# Interface mutations in an antibody Fv against a DUF2442 protein

The binder covers a surface of helices, strands and loops on a DUF2442 domain-containing protein from Bacillota, where hydrophobic side chains lie among acidic ones. All structures and outcomes here are computed predictions, and none is confirmed by experiment.

Target: MQDYFPVVVQVIPLDNYHVQVFFDNGKIVEYDASSLLQGEVFKPLQDIQVFKDTCTVLNDTLAWDISGDRSLSECIDLDPFMLYELESINHLIA

Starting Fv: VH: QITLKESGPTLVKPTQTLTLTCTFSGFSLERHGTLVSWIRQPPGKALEWLALIWWNDDNENNPSLKSRLTVTKDTSKNQVVLTMTNMDPVDTATYYCARGHFLSALRYWGQGTLVTVSS VL: DIQMTQSPSSLSTSVGDRVTITCRASQGVGFFLAWYQQKPGKAPKLLIYEASNLKSGVASRFSGSGSGTDFTFTISSLQPEDVATYFCQQYYDYPLTFGQGTKLEIK

Binder residues are marked HC (heavy chain) or LC (light chain) and numbered sequentially along each chain; unmarked residues belong to the target. Each mutant is compared with the parent sequence, the best design up to that point.

## HC S104N

HC Ser104, in CDR-H3, grazes Asp79. S104N yields a binder predicted to be equivalent to the parent sequence. Asparagine only brushes Asp79 and Met82, and a new hydrogen bond from LC Glu50 to Ser35 brings no evident benefit. Serine stays.

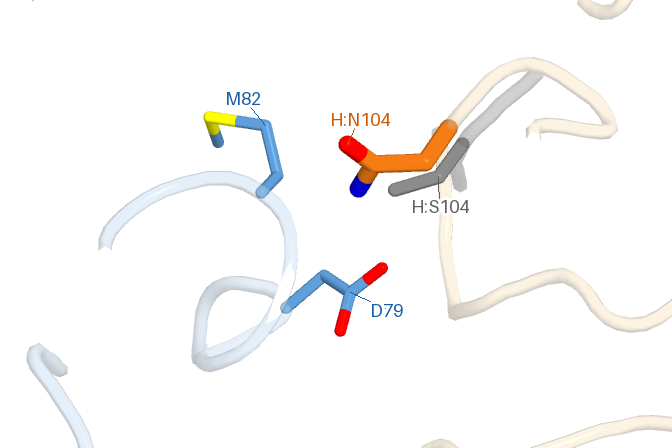
HC S104N near Asp79 and Met82, with the old side chain gray, the new one orange and target residues blue. Here and below, any dashes link polar atoms that lie close in one sampled model; the text follows the consensus of the predictions, so the two can differ.

## HC R99L, L103F and R107L

In CDR-H3, HC Arg99 forms a salt bridge with Asp79 and rests on Phe81, HC Leu103 contacts Phe42, and HC Arg107 touches Met82 while pairing with Glu85. Set against the parent sequence, this mutant has inferior predicted binding. Its pose is uncertain, but removing two positive charges from an acidic surface is a plausible cause.

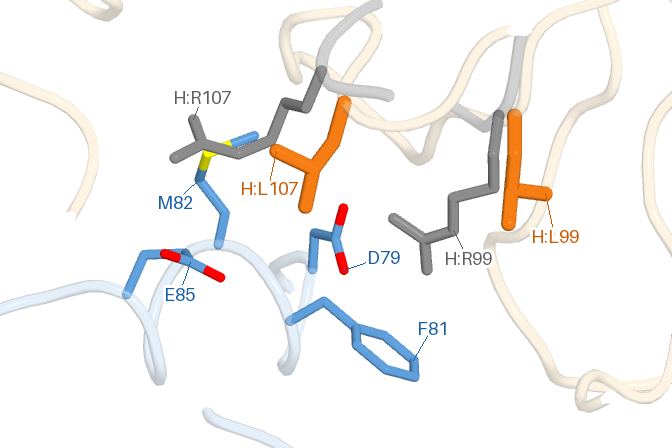
HC R107L and R99L with Asp79, Phe81, Met82 and Glu85.

## HC L103Y and LC F31A

HC Leu103 lies against Phe42, and LC Phe31, in CDR-L1, against Ser35 and Gln38. Predicted affinity goes up, and both mutations are carried forward. The tyrosine reaches Val41 as well as Phe42, while the alanine keeps only Ser35. Broader coverage of the hydrophobic patch may explain the gain, although neither mutation is tested alone.

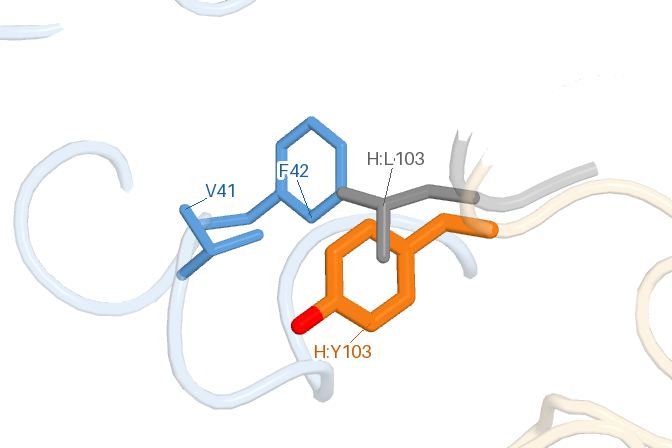
HC L103Y beside Val41 and Phe42.

## HC R99Q, H101R and Y103N

HC Arg99 pairs with Asp79, HC His101 lies along strand residues Leu78 and Asp79, and HC Tyr103 covers Val41 and Phe42. With these mutations, the binder is expected to rank far below the parent sequence. No reliable pose emerges; lost charge pairing, lost aromatic packing and a poorly fitting arginine could each contribute.

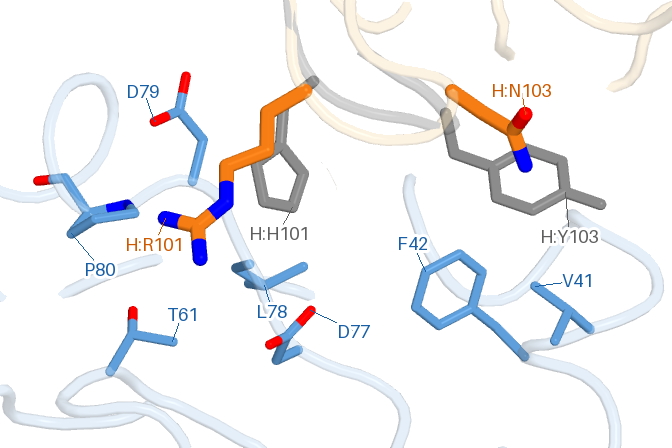
HC H101R and Y103N laid onto the parent pose, with Val41, Phe42 and Asp77 to Pro80.

## HC G26F, R107V and Y108N

HC Gly26, in CDR-H1, skims Asp3, Phe5 and Phe81. HC Arg107 contacts Met82 and pairs with Glu85, to which HC Tyr108 hydrogen-bonds. The mutant is predicted to bind on par with the parent sequence and is not retained. Phenylalanine meets Asp3, valine keeps Met82, and HC His101 gains a hydrogen bond to Asp77. Both links to Glu85 disappear, so gains and losses may cancel.

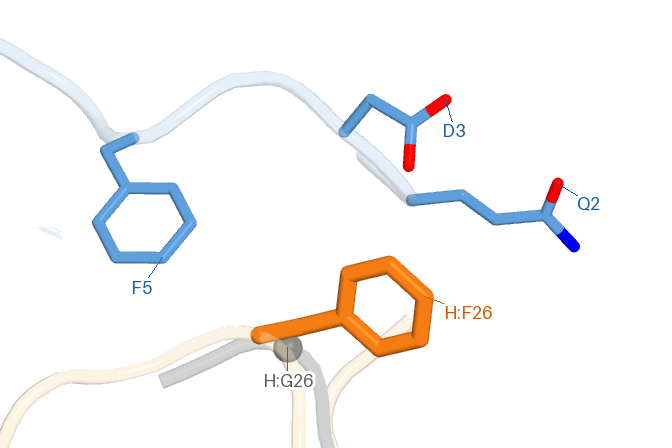
HC G26F with Gln2, Asp3 and Phe5.

## LC F32V, Y49R and N53D

LC Phe32 contacts Gly39 and Phe42, framework residue LC Tyr49 rests on Met82, and LC Asn53 has no steady partner. These mutations yield a looser predicted binder. Valine loses Phe42, arginine keeps Met82 and hydrogen-bonds to Tyr31, and aspartate scarcely reaches Ser35. LC Glu50 loses its bond to Tyr31, while LC Lys55 and LC Ser56 release Glu85. Reduced aromatic packing and a disturbed CDR-L2 may share the cost.

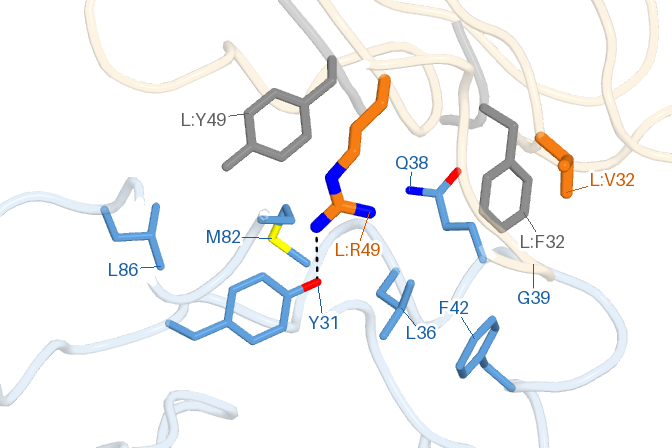
LC Y49R and F32V with Tyr31, Gly39, Phe42, Met82 and neighbouring target residues.

## HC H101I and Y103I with LC S56H

HC His101 contacts Leu78 and Asp79, HC Tyr103 covers Val41 and Phe42, and LC Ser56 touches Glu85 and bonds to its backbone. The mutant's computed binding is far inferior to that of the parent sequence. It cannot be placed with confidence, though branched isoleucines may be poor substitutes for two flat rings.

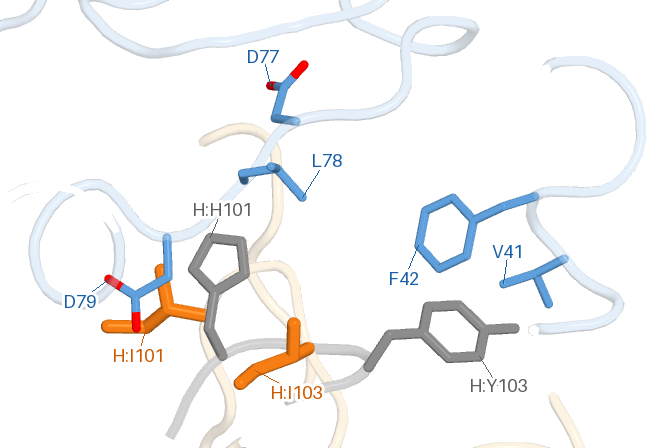
HC H101I and Y103I with Val41, Phe42, Asp77, Leu78 and Asp79.

## HC F102G

HC Phe102 makes only glancing contact with Asp77. Predicted affinity for F102G drops sharply, and the pose becomes uncertain. Direct contacts do not explain this. The ring may support the conformation of CDR-H3, which flexible glycine would loosen.

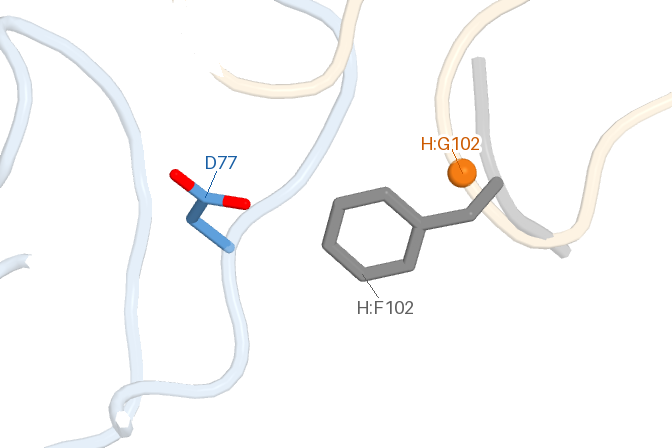
HC F102G laid onto the parent pose near Asp77.

## HC G26M

HC Gly26 lies just within reach of Asp3, Phe5 and Phe81. With G26M, the binder is expected to rank alongside the parent sequence, so glycine remains. Methionine contacts Asp3, as phenylalanine does here, and LC Ala31 picks up Gln38. Hydrophobic bulk against an acidic loop residue seems to offer little.

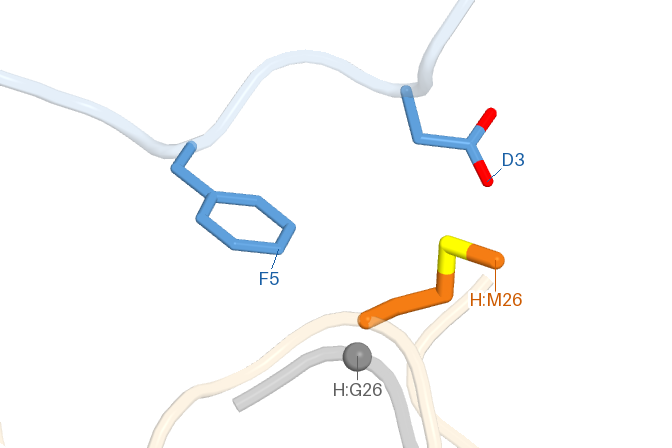
HC G26M beside Asp3 and Phe5.

## HC Y103F, A105P and R107A

HC Tyr103 covers Val41 and Phe42, HC Ala105 has no stable contact, and HC Arg107 engages Met82 and Glu85. The mutant is predicted to bind more strongly and becomes the parent sequence. Phenylalanine adds Ile76, proline reaches Met82, and alanine keeps Met82 while giving up the salt bridge. Better hydrophobic fit and a stiffer loop are plausible reasons, but this comparison cannot separate them.

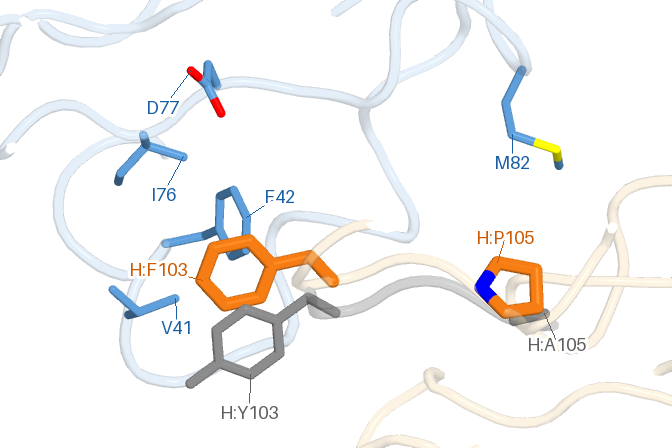
HC Y103F and A105P with Val41, Phe42, Ile76, Asp77 and Met82.

## HC R99K and A107V with LC F32W

HC Arg99 engages Asp79 and Phe81, HC Ala107 touches Met82, and LC Phe32 sits against Leu36, Gly39 and Phe42. The mutations yield a looser binder in the prediction. Each replacement keeps these contacts, yet HC His101 loses its packing against Asp77 and HC Pro105 leaves Met82. Even conservative changes in shape may therefore displace CDR-H3.

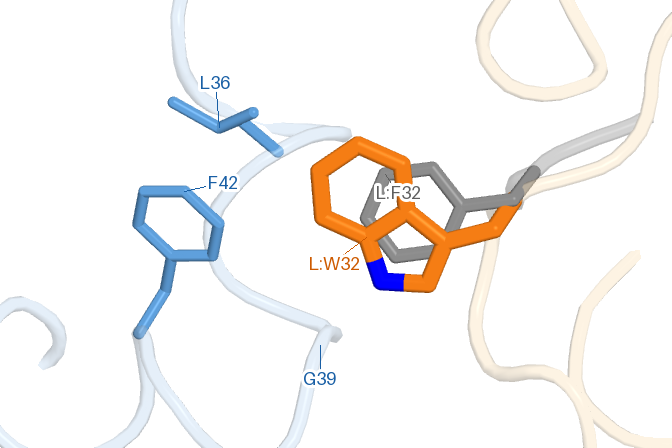
LC F32W with Leu36, Gly39 and Phe42.

## HC R99Q and A107E

HC Arg99 pairs with Asp79 and contacts Phe81, while HC Ala107 rests on Met82. Compared with the parent sequence, the mutant has far inferior modelled binding. Glutamine finds no steady partner, glutamate keeps Met82 but approaches Asp79 and Glu85, and HC Tyr108 loses packing against Phe81 and Glu85. Electrostatic attraction has probably given way to repulsion.

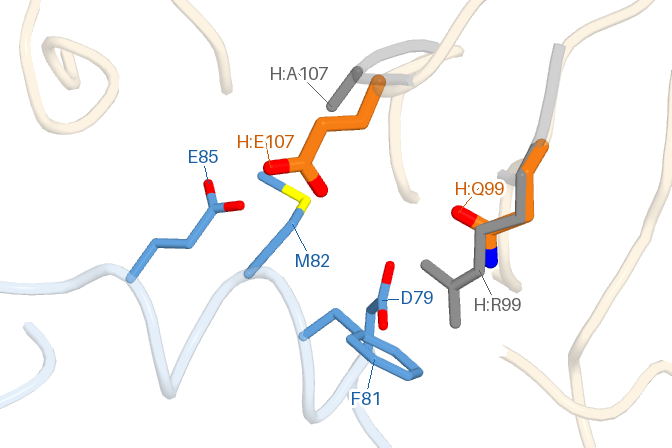
HC A107E and R99Q with Asp79, Phe81, Met82 and Glu85.

## HC P105F and LC A31L

HC Pro105 touches Met82, and LC Ala31 touches Ser35. Predicted affinity for this mutant falls steeply. Phenylalanine keeps Met82, leucine shifts to Gln38, LC Phe32 loses Phe42, and HC His101 trades packing against Asp77 for a hydrogen bond. Added bulk or the loss of proline's rigidity may unsettle neighbouring contacts.

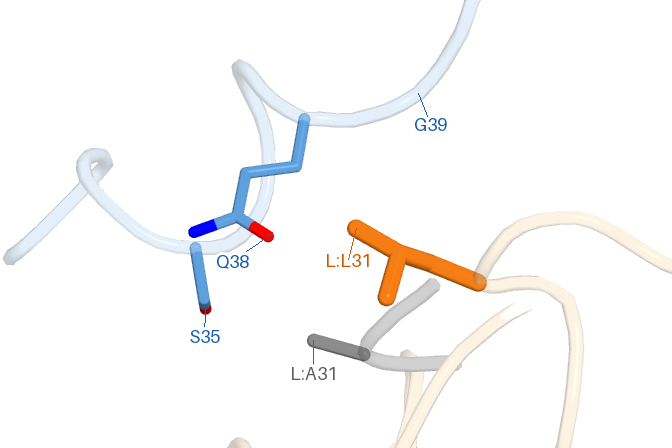
LC A31L with Ser35, Gln38 and Gly39.

## HC A107R

HC Ala107 contacts Met82, and A107R restores the starting residue. The binder is expected to rank below the parent sequence. Arginine keeps Met82 and regains the Glu85 salt bridge, but HC Pro105 loses Met82 and LC Ser56 no longer rests against Glu85. The long side chain apparently costs its neighbours more than its charge earns.

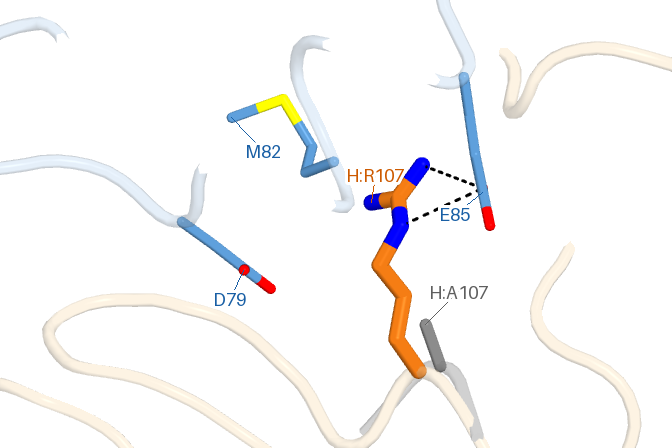
HC A107R with Asp79, Met82 and Glu85.

## HC A107K

Lysine replaces the same alanine beside Met82. The mutant is predicted to bind more weakly than the parent sequence. Lysine touches Met82 and pairs with Glu85, while LC Lys55 and LC Ser56 lose their hold on that glutamate. Like arginine, it seems to compete for a residue the LC already engages.

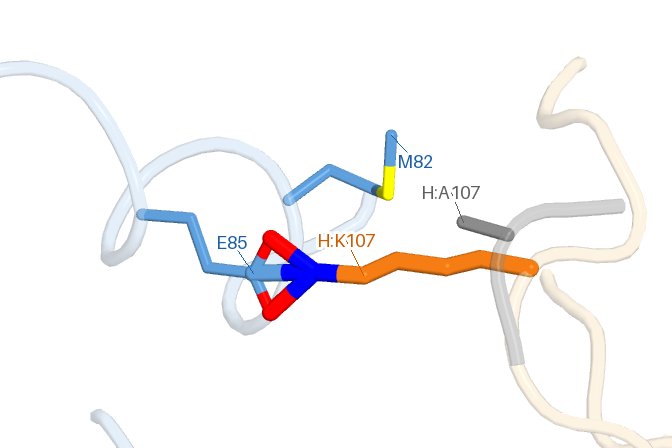
HC A107K with Met82 and Glu85.

## LC N53K

LC Asn53, in CDR-L2, now brushes Asp32 and Ser35. N53K yields a tighter predicted binder and is carried forward. Lysine hydrogen-bonds to the Asp32 backbone, and LC Glu50 gains a bond to Ser35, although HC Arg99 leaves Phe81. A longer, positive hydrogen-bond donor probably suits this acidic stretch of strand.

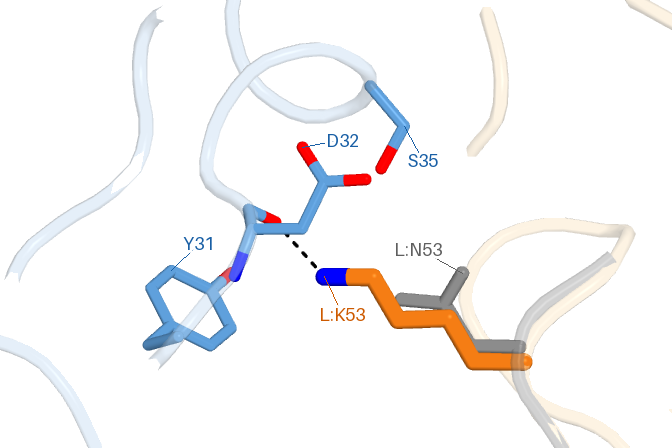
LC N53K with Tyr31, Asp32 and Ser35.

## LC K55R

LC Lys55 lies against Met82 and pairs with Glu85. The mutant's predicted binding is indistinguishable from that of the parent sequence, and lysine stays. Arginine preserves the salt bridge, which may be what matters here. Both it and HC Pro105 lose Met82, while HC Arg99 regains Phe81.

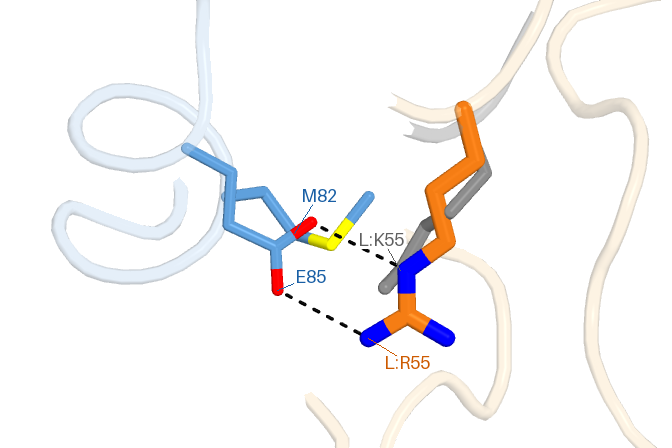
LC K55R with Met82 and Glu85.

## HC L103F, A105P and R107A with LC F31A and N53K

The best design carries these five mutations. It has a confidently modelled interface and is predicted to bind far better than the starting Fv.

Final Fv: VH: QITLKESGPTLVKPTQTLTLTCTFSGFSLERHGTLVSWIRQPPGKALEWLALIWWNDDNENNPSLKSRLTVTKDTSKNQVVLTMTNMDPVDTATYYCARGHFFSPLAYWGQGTLVTVSS VL: DIQMTQSPSSLSTSVGDRVTITCRASQGVGAFLAWYQQKPGKAPKLLIYEASKLKSGVASRFSGSGSGTDFTFTISSLQPEDVATYFCQQYYDYPLTFGQGTKLEIK

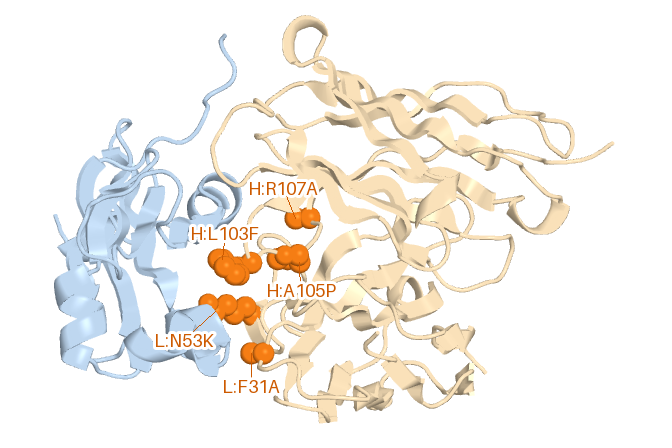
The whole final complex, with the target pale blue, the binder pale orange and side chains that differ from the start as orange spheres.

The predictions favor an interface built around CDR-H3: HC Arg99 paired with Asp79, HC His101 along Asp77 to Asp79, phenylalanine retained at HC 102, and an aromatic ring at HC 103 sharing Phe42 with LC Phe32. Around Met82 they favor compact residues, HC Pro105 and HC Ala107. On the LC they favor a small residue at 31, lysine at 53 and either lysine or arginine at 55 for Glu85. Only the preferences at HC 102, HC 107, LC 53 and LC 55 rest on single mutations. HC Arg31 and HC His32 supply further hydrogen bonds but remain untested.

The predictions disfavor glycine at HC 102 and long positive side chains at HC 107, even when these add a salt bridge. They also disfavor combinations that remove the charge at HC 99, place an acid near Asp79 and Glu85, or enlarge HC 105 and LC 31 together.